Student: A methionine sits in a loop beside a short helix on our target, a thioredoxin family protein from Pseudomonadota. A 90-residue minibinder is modelled against both features.

The target is: MKKIEVLGTGCKKCVTTAEQIEAVAGELGIEVTVEKVTDPAAIMGYQVMSTPAVAIDGTLVHSGSVPNRERIESLLKG

The starting binder is: SQNELFTVKVMRIFLKKVLKNMVKRNPKSKKFKRRILRQFRRFARKNAVNGRVTFKKFLKFLPRAFGHPRMFPDLAAAFLKFLRKIAAAQ

How do they meet?

Tutor: Several binder side chains gather around that methionine, target M49, while others cover the target helix from P40 to Y46. Structures and outcomes here are all computed, with no experimental confirmation. Replacements are always in the binder, and the residues they touch are the target's. Each mutant is built on and compared with the incumbent, the best design so far.

Student: R25 forms a salt bridge with E5 and a hydrogen bond with Y46, while F82 rests on P40. Can I order R25→I/F82→E without worrying about losing binding?

Tutor: Yes, predicted binding improves greatly, making this the incumbent. I25 lies against G45 and Y46, and binder F14 gains contact with target P40 and A41. E82 sits near the like-charged D39. Nonpolar contact along the helix may outweigh that repulsion, but neither replacement is isolated.

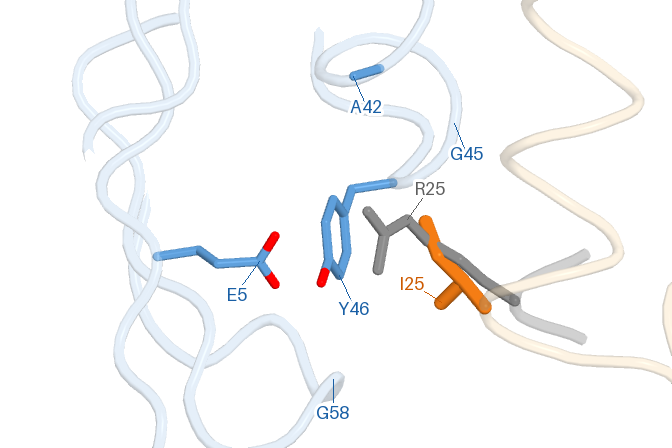
R25→I near target E5, G45 and Y46, with the old side chain gray, the new one orange and target residues blue. These views use one predicted model apiece and draw its polar contacts as dashes; the text goes by what most predictions agree on, which may be fewer bonds.

Student: F66 touches M44, Q47 and M49, F79 touches P40 and M44, and E82 neighbours D39. How does F66→Q/F79→L/E82→D compare?

Tutor: It probably outperforms the incumbent, and takes its place. Q66 hydrogen-bonds to the M44 backbone, L79 only grazes its partners, and D82 reaches P40. Binder F14 and L62 now meet target M44, so removing bulk may let neighbours settle closer.

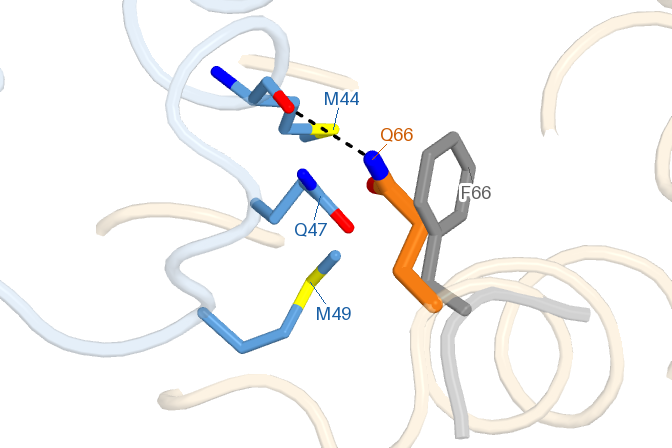
F66→Q beside target M44, Q47 and M49.

Student: K17 touches A41, V18 touches A41 and M44, and L62 touches M44. How's binding affected by K17→R/V18→Y/L62→S?

Tutor: Negatively, in the prediction. R17 gains a salt bridge with D39 and Y18 reaches G45, but S62 loses M44, and binder Q66 loses its backbone bond. Crowding by tyrosine or the missing leucine could be responsible.

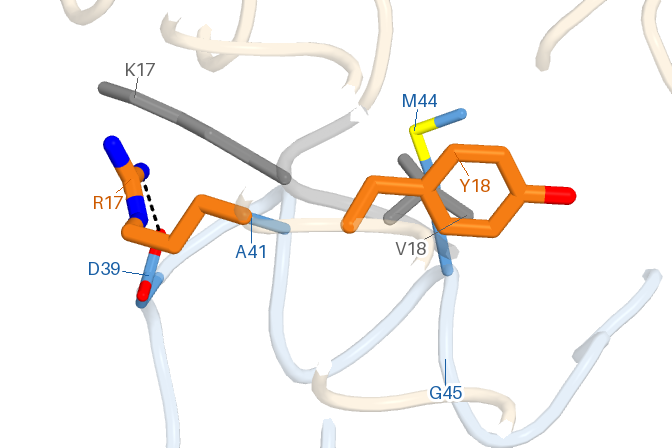
V18→Y and K17→R with target D39, A41, M44 and G45.

Student: P63 and M71 both touch M49, and M71 also reaches M44. Should P63→I/M71→V be considered a downgrade?

Tutor: Yes, a predicted downgrade. I63 scarcely reaches M49, and V71 keeps M49 but loses M44. These branched side chains may fit less well around the two methionines.

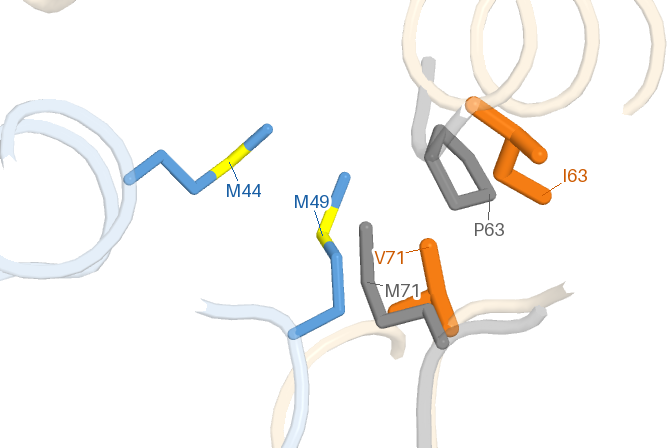
M71→V and P63→I beside target M44 and M49.

Student: F32 leans on Q47, while Q66 bonds to the M44 backbone and touches Q47 and M49. Is F32→K/Q66→F worth synthesizing for tighter binding?

Tutor: Likely so: predicted binding improves, and it becomes the incumbent. K32 hydrogen-bonds to Q47, while F66 covers Q47 and M49 without the backbone bond. Lysine may suit the glutamine's polar amide. Position 66 has now changed in both directions within improved mutants, so its own contribution is unclear.

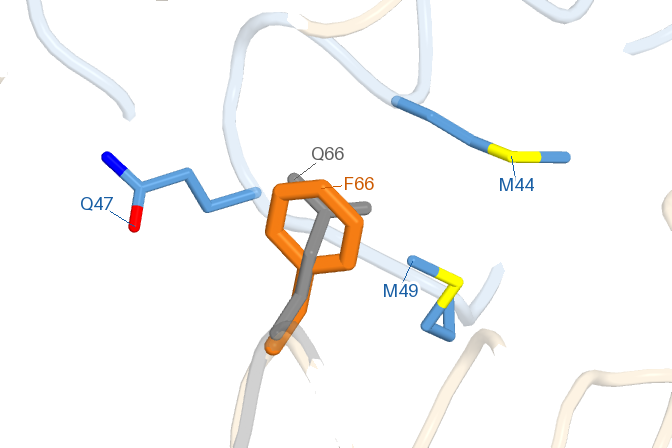
Q66→F beside target M44, Q47 and M49.

Student: F66 covers Q47 and M49, L75 nestles among P40, I43, M44 and M49, and D82 touches P40. Can I order F66→L/L75→H/D82→V without risking binding?

Tutor: No, predicted binding drops sharply. V82 keeps P40, but L66 loses Q47. H75 bonds to T51 and retains only M49 of leucine's partners. The backbone bond between binder F72 and target M49 also disappears. A polar ring plausibly suits this hydrophobic patch poorly, though the other replacements may contribute.

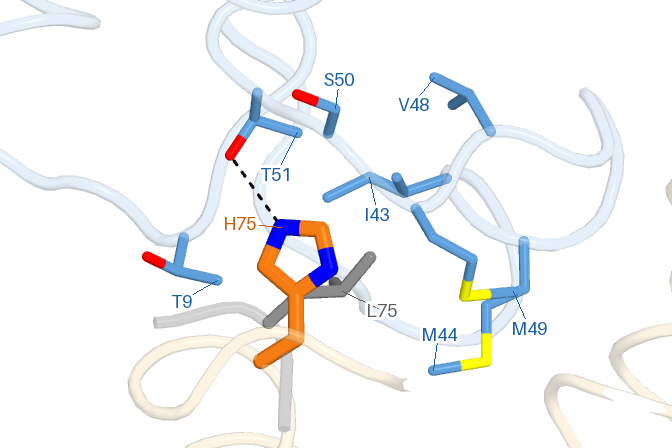
L75→H among target I43, M44, M49 and T51.

Student: H68 bonds to the Q47 backbone, F72 pairs backbones with M49 and touches S50 and G64, and K81 has no lasting contact. How does H68→Q/F72→D/K81→A measure up?

Tutor: It probably matches the incumbent, which stays. Q68 loses the Q47 bond. D72 keeps the backbone pairing and bonds to T51, while binder D74 loses its bonds to target T9 and T51. The gains and losses may cancel.

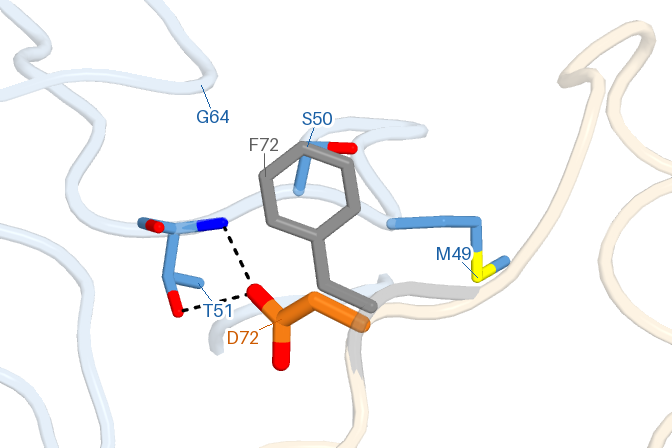
F72→D with target M49, S50, T51 and G64.

Student: F72 lies along M49, S50 and G64, and D82 touches P40 near D39. What does F72→D/D82→E do to binding?

Tutor: Very little is predicted to change. D72 again gains T51 as binder D74 loses its bonds, apparently an even trade. E82 preserves both the P40 contact and the charge.

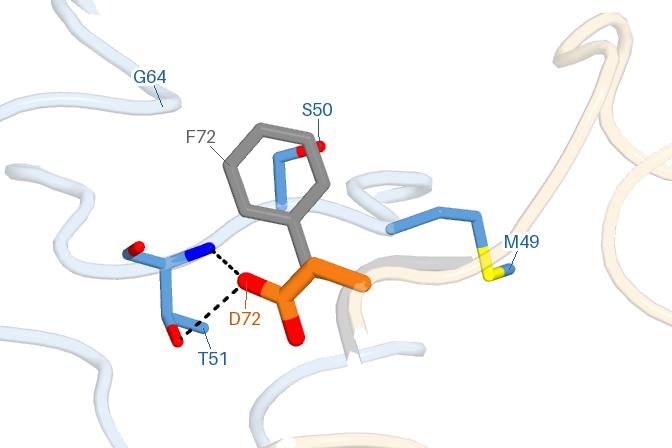
F72→D beside target M49, S50 and T51.

Student: N21 bonds to the A41 backbone and touches A42, while A78 touches P40. Is N21→A/A78→S a downgrade?

Tutor: No, it is expected to be a lateral move. S78 keeps P40, and A21 merely brushes the helix, suggesting that the asparagine's hydrogen bond is dispensable.

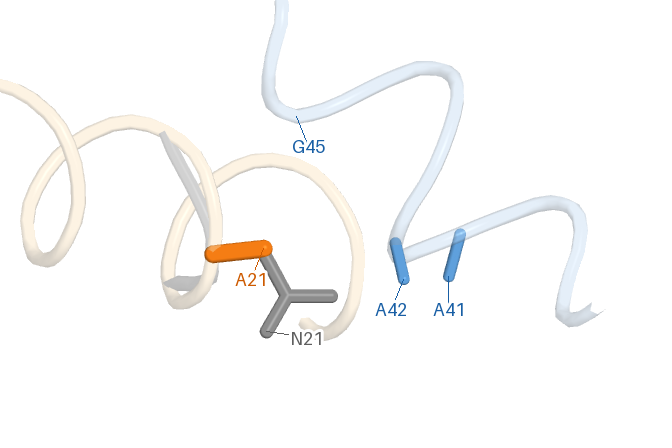
N21→A near target A41, A42 and G45.

Student: With N21 bonded to A41, and D82 on P40 near D39, is N21→A/D82→R worth making for tighter binding?

Tutor: Probably not, as computed binding looks unchanged. A21 loses the bond, while R82 keeps P40 and forms a salt bridge with D39. The contacts don't explain why that favorable pairing brings no net gain.

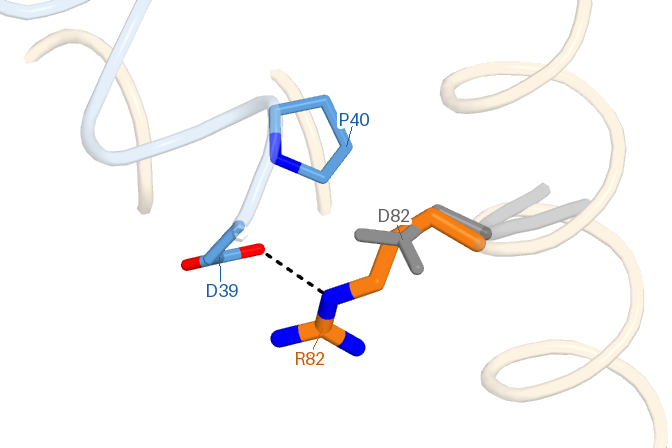
D82→R beside target D39 and P40.

Student: N21 contacts A41 and A42, M22 spans G45 and Q47, and F72 meets M49, S50 and G64. Can I safely order N21→E/M22→A/F72→N?

Tutor: No, binding is expected to drop. E21 loses the A41 bond, A22 loses Q47, and N72 bonds to the T51 backbone as binder D74 loses its bonds. Alanine's short reach is a plausible cause, though it is not isolated.

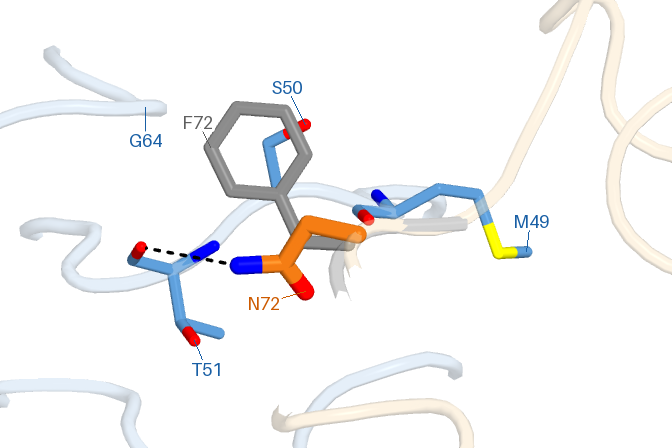
F72→N with target M49, S50, T51 and G64.

Student: V18 sits against A41 and M44, and F72 against M49, S50 and G64. How would you rate V18→I/F72→D?

Tutor: Probably level with the incumbent. I18 keeps both partners, and D72 makes its familiar trade with binder D74. There seems to be room for one more carbon at position 18.

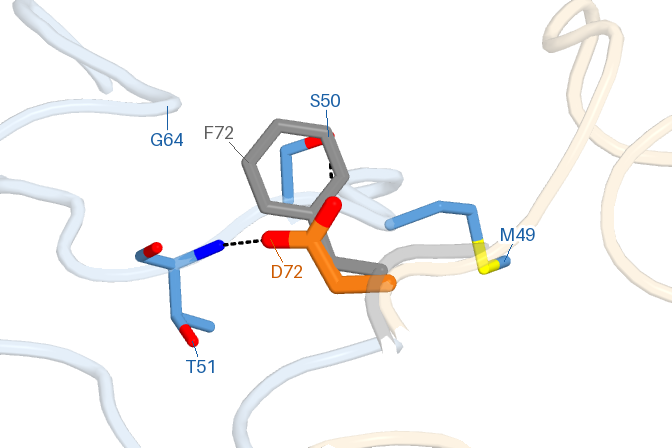
F72→D near target M49, S50 and T51.

Student: F72 pairs backbones with M49, L75 contacts P40, I43 and both methionines, and A78 touches P40. How's binding affected by F72→Y/L75→Y/A78→V?

Tutor: Very negatively, by prediction. Y75 keeps leucine's partners and adds bonds to the P40 and M44 backbones, and V78 reaches T9. However, Y72 loses the backbone pairing, and binder M71 loses both target methionines. The added bulk may push the binder's loop away.

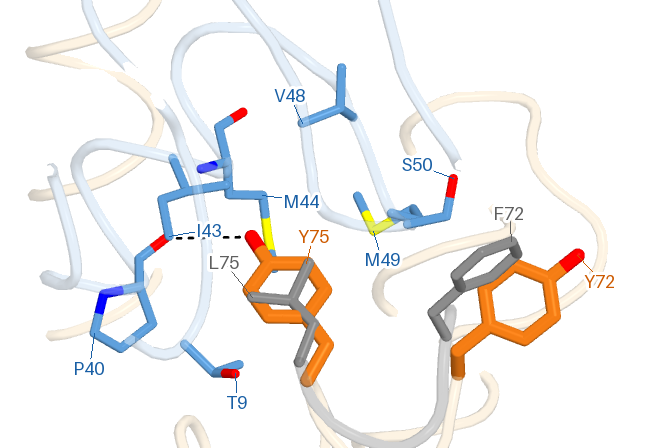
L75→Y and F72→Y among target P40, I43, M44, M49 and S50.

Student: M22 touches G45 and Q47, F72 touches M49, S50 and G64, and D82 touches P40. Would M22→R/F72→D/D82→F count as a downgrade?

Tutor: Yes, computed binding is weaker. R22 bonds to the G45 backbone, D72 repeats its trade, and F82 covers D39 and P40, but binder K32 no longer nestles against target Q47. Since F72→D is tolerated elsewhere, suspicion falls on the other two, perhaps on placing a second positive charge near Q47.

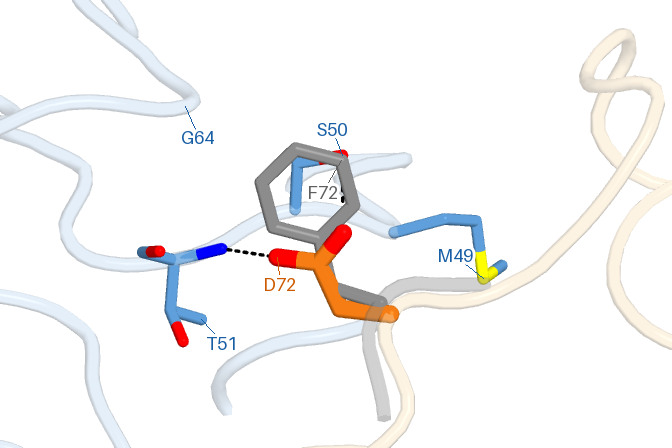
F72→D alongside target M49, S50, T51 and G64.

Student: V18 meets A41 and M44, and F66 meets Q47 and M49. Is V18→W/F66→N worth synthesizing?

Tutor: No, it is predicted to bind far worse. Both keep their partners, and W18 adds a bond to the M44 backbone, but binder L75 loses target M44. Tryptophan may wedge the helices apart, and asparagine offers M49 less nonpolar surface.

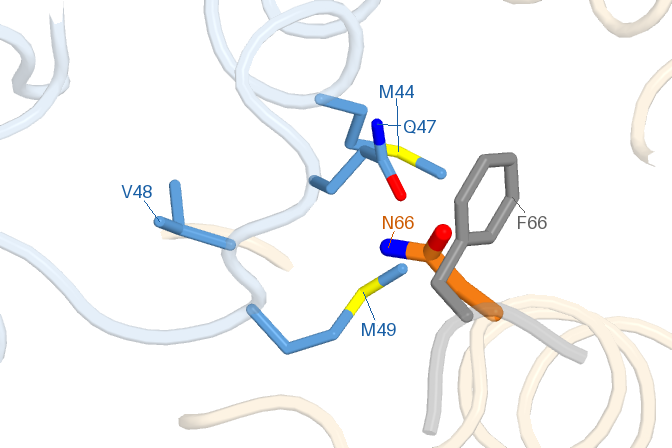
F66→N beside target M44, Q47, V48 and M49.

Student: F14 covers P40, A41 and M44, and N21 bonds to A41. Can I order F14→Y/N21→E without losing binding?

Tutor: Yes, modelled binding holds steady. Y14 trades P40 for a bond to the A41 backbone. E21 loses its bond and approaches the like-charged D39, but binder K17 forms a salt bridge with that aspartate, perhaps compensating.

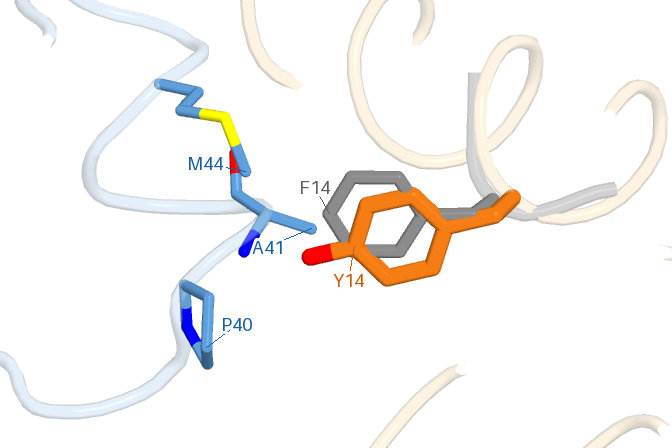
F14→Y with target P40, A41 and M44.

Student: Which design ranks best overall?

Tutor: The incumbent established by F32→K/Q66→F, which is predicted to bind far better than the start, with a confidently modelled interface. Its net replacements are R25→I/F32→K/F79→L/F82→D.

Its sequence is: SQNELFTVKVMRIFLKKVLKNMVKINPKSKKKKRRILRQFRRFARKNAVNGRVTFKKFLKFLPRAFGHPRMFPDLAAALLKDLRKIAAAQ

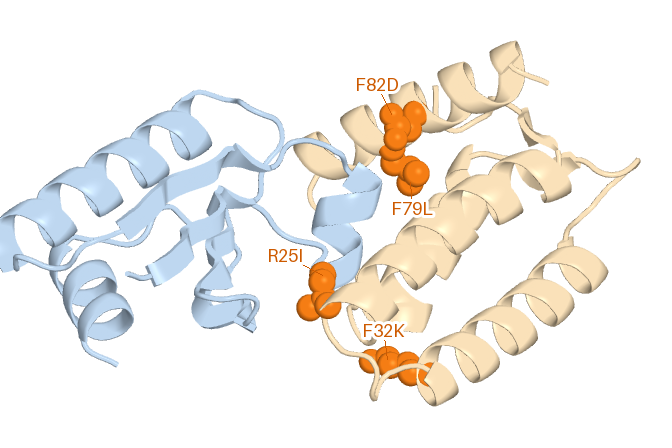
The final complex, with the target pale blue, the binder pale orange and side chains that differ from the start as orange spheres.

Student: So what does this target want from a binder?

Tutor: The predictions favor well-fitted nonpolar cover for target M44 and M49, though the replacements come in groups, so individual roles are inferred. On the binder, that means leucine at 75, methionine at 71, proline at 63, valine or isoleucine at 18, and aromatic rings at 14 and probably 66. Around target G45 to Q47, they favor binder M22 and I25, with K32 supplying a hydrogen bond.

At binder position 72, the backbone bond to target M49 seems to matter more than the ring, while positions 21 and 82 tolerate varied chemistry. The predictions argue against large rings at 18, polar rings at 75, and shortening or charging 22. Extra hydrogen bonds and salt bridges do not appear to make up for a disturbed fit around the target's two methionines.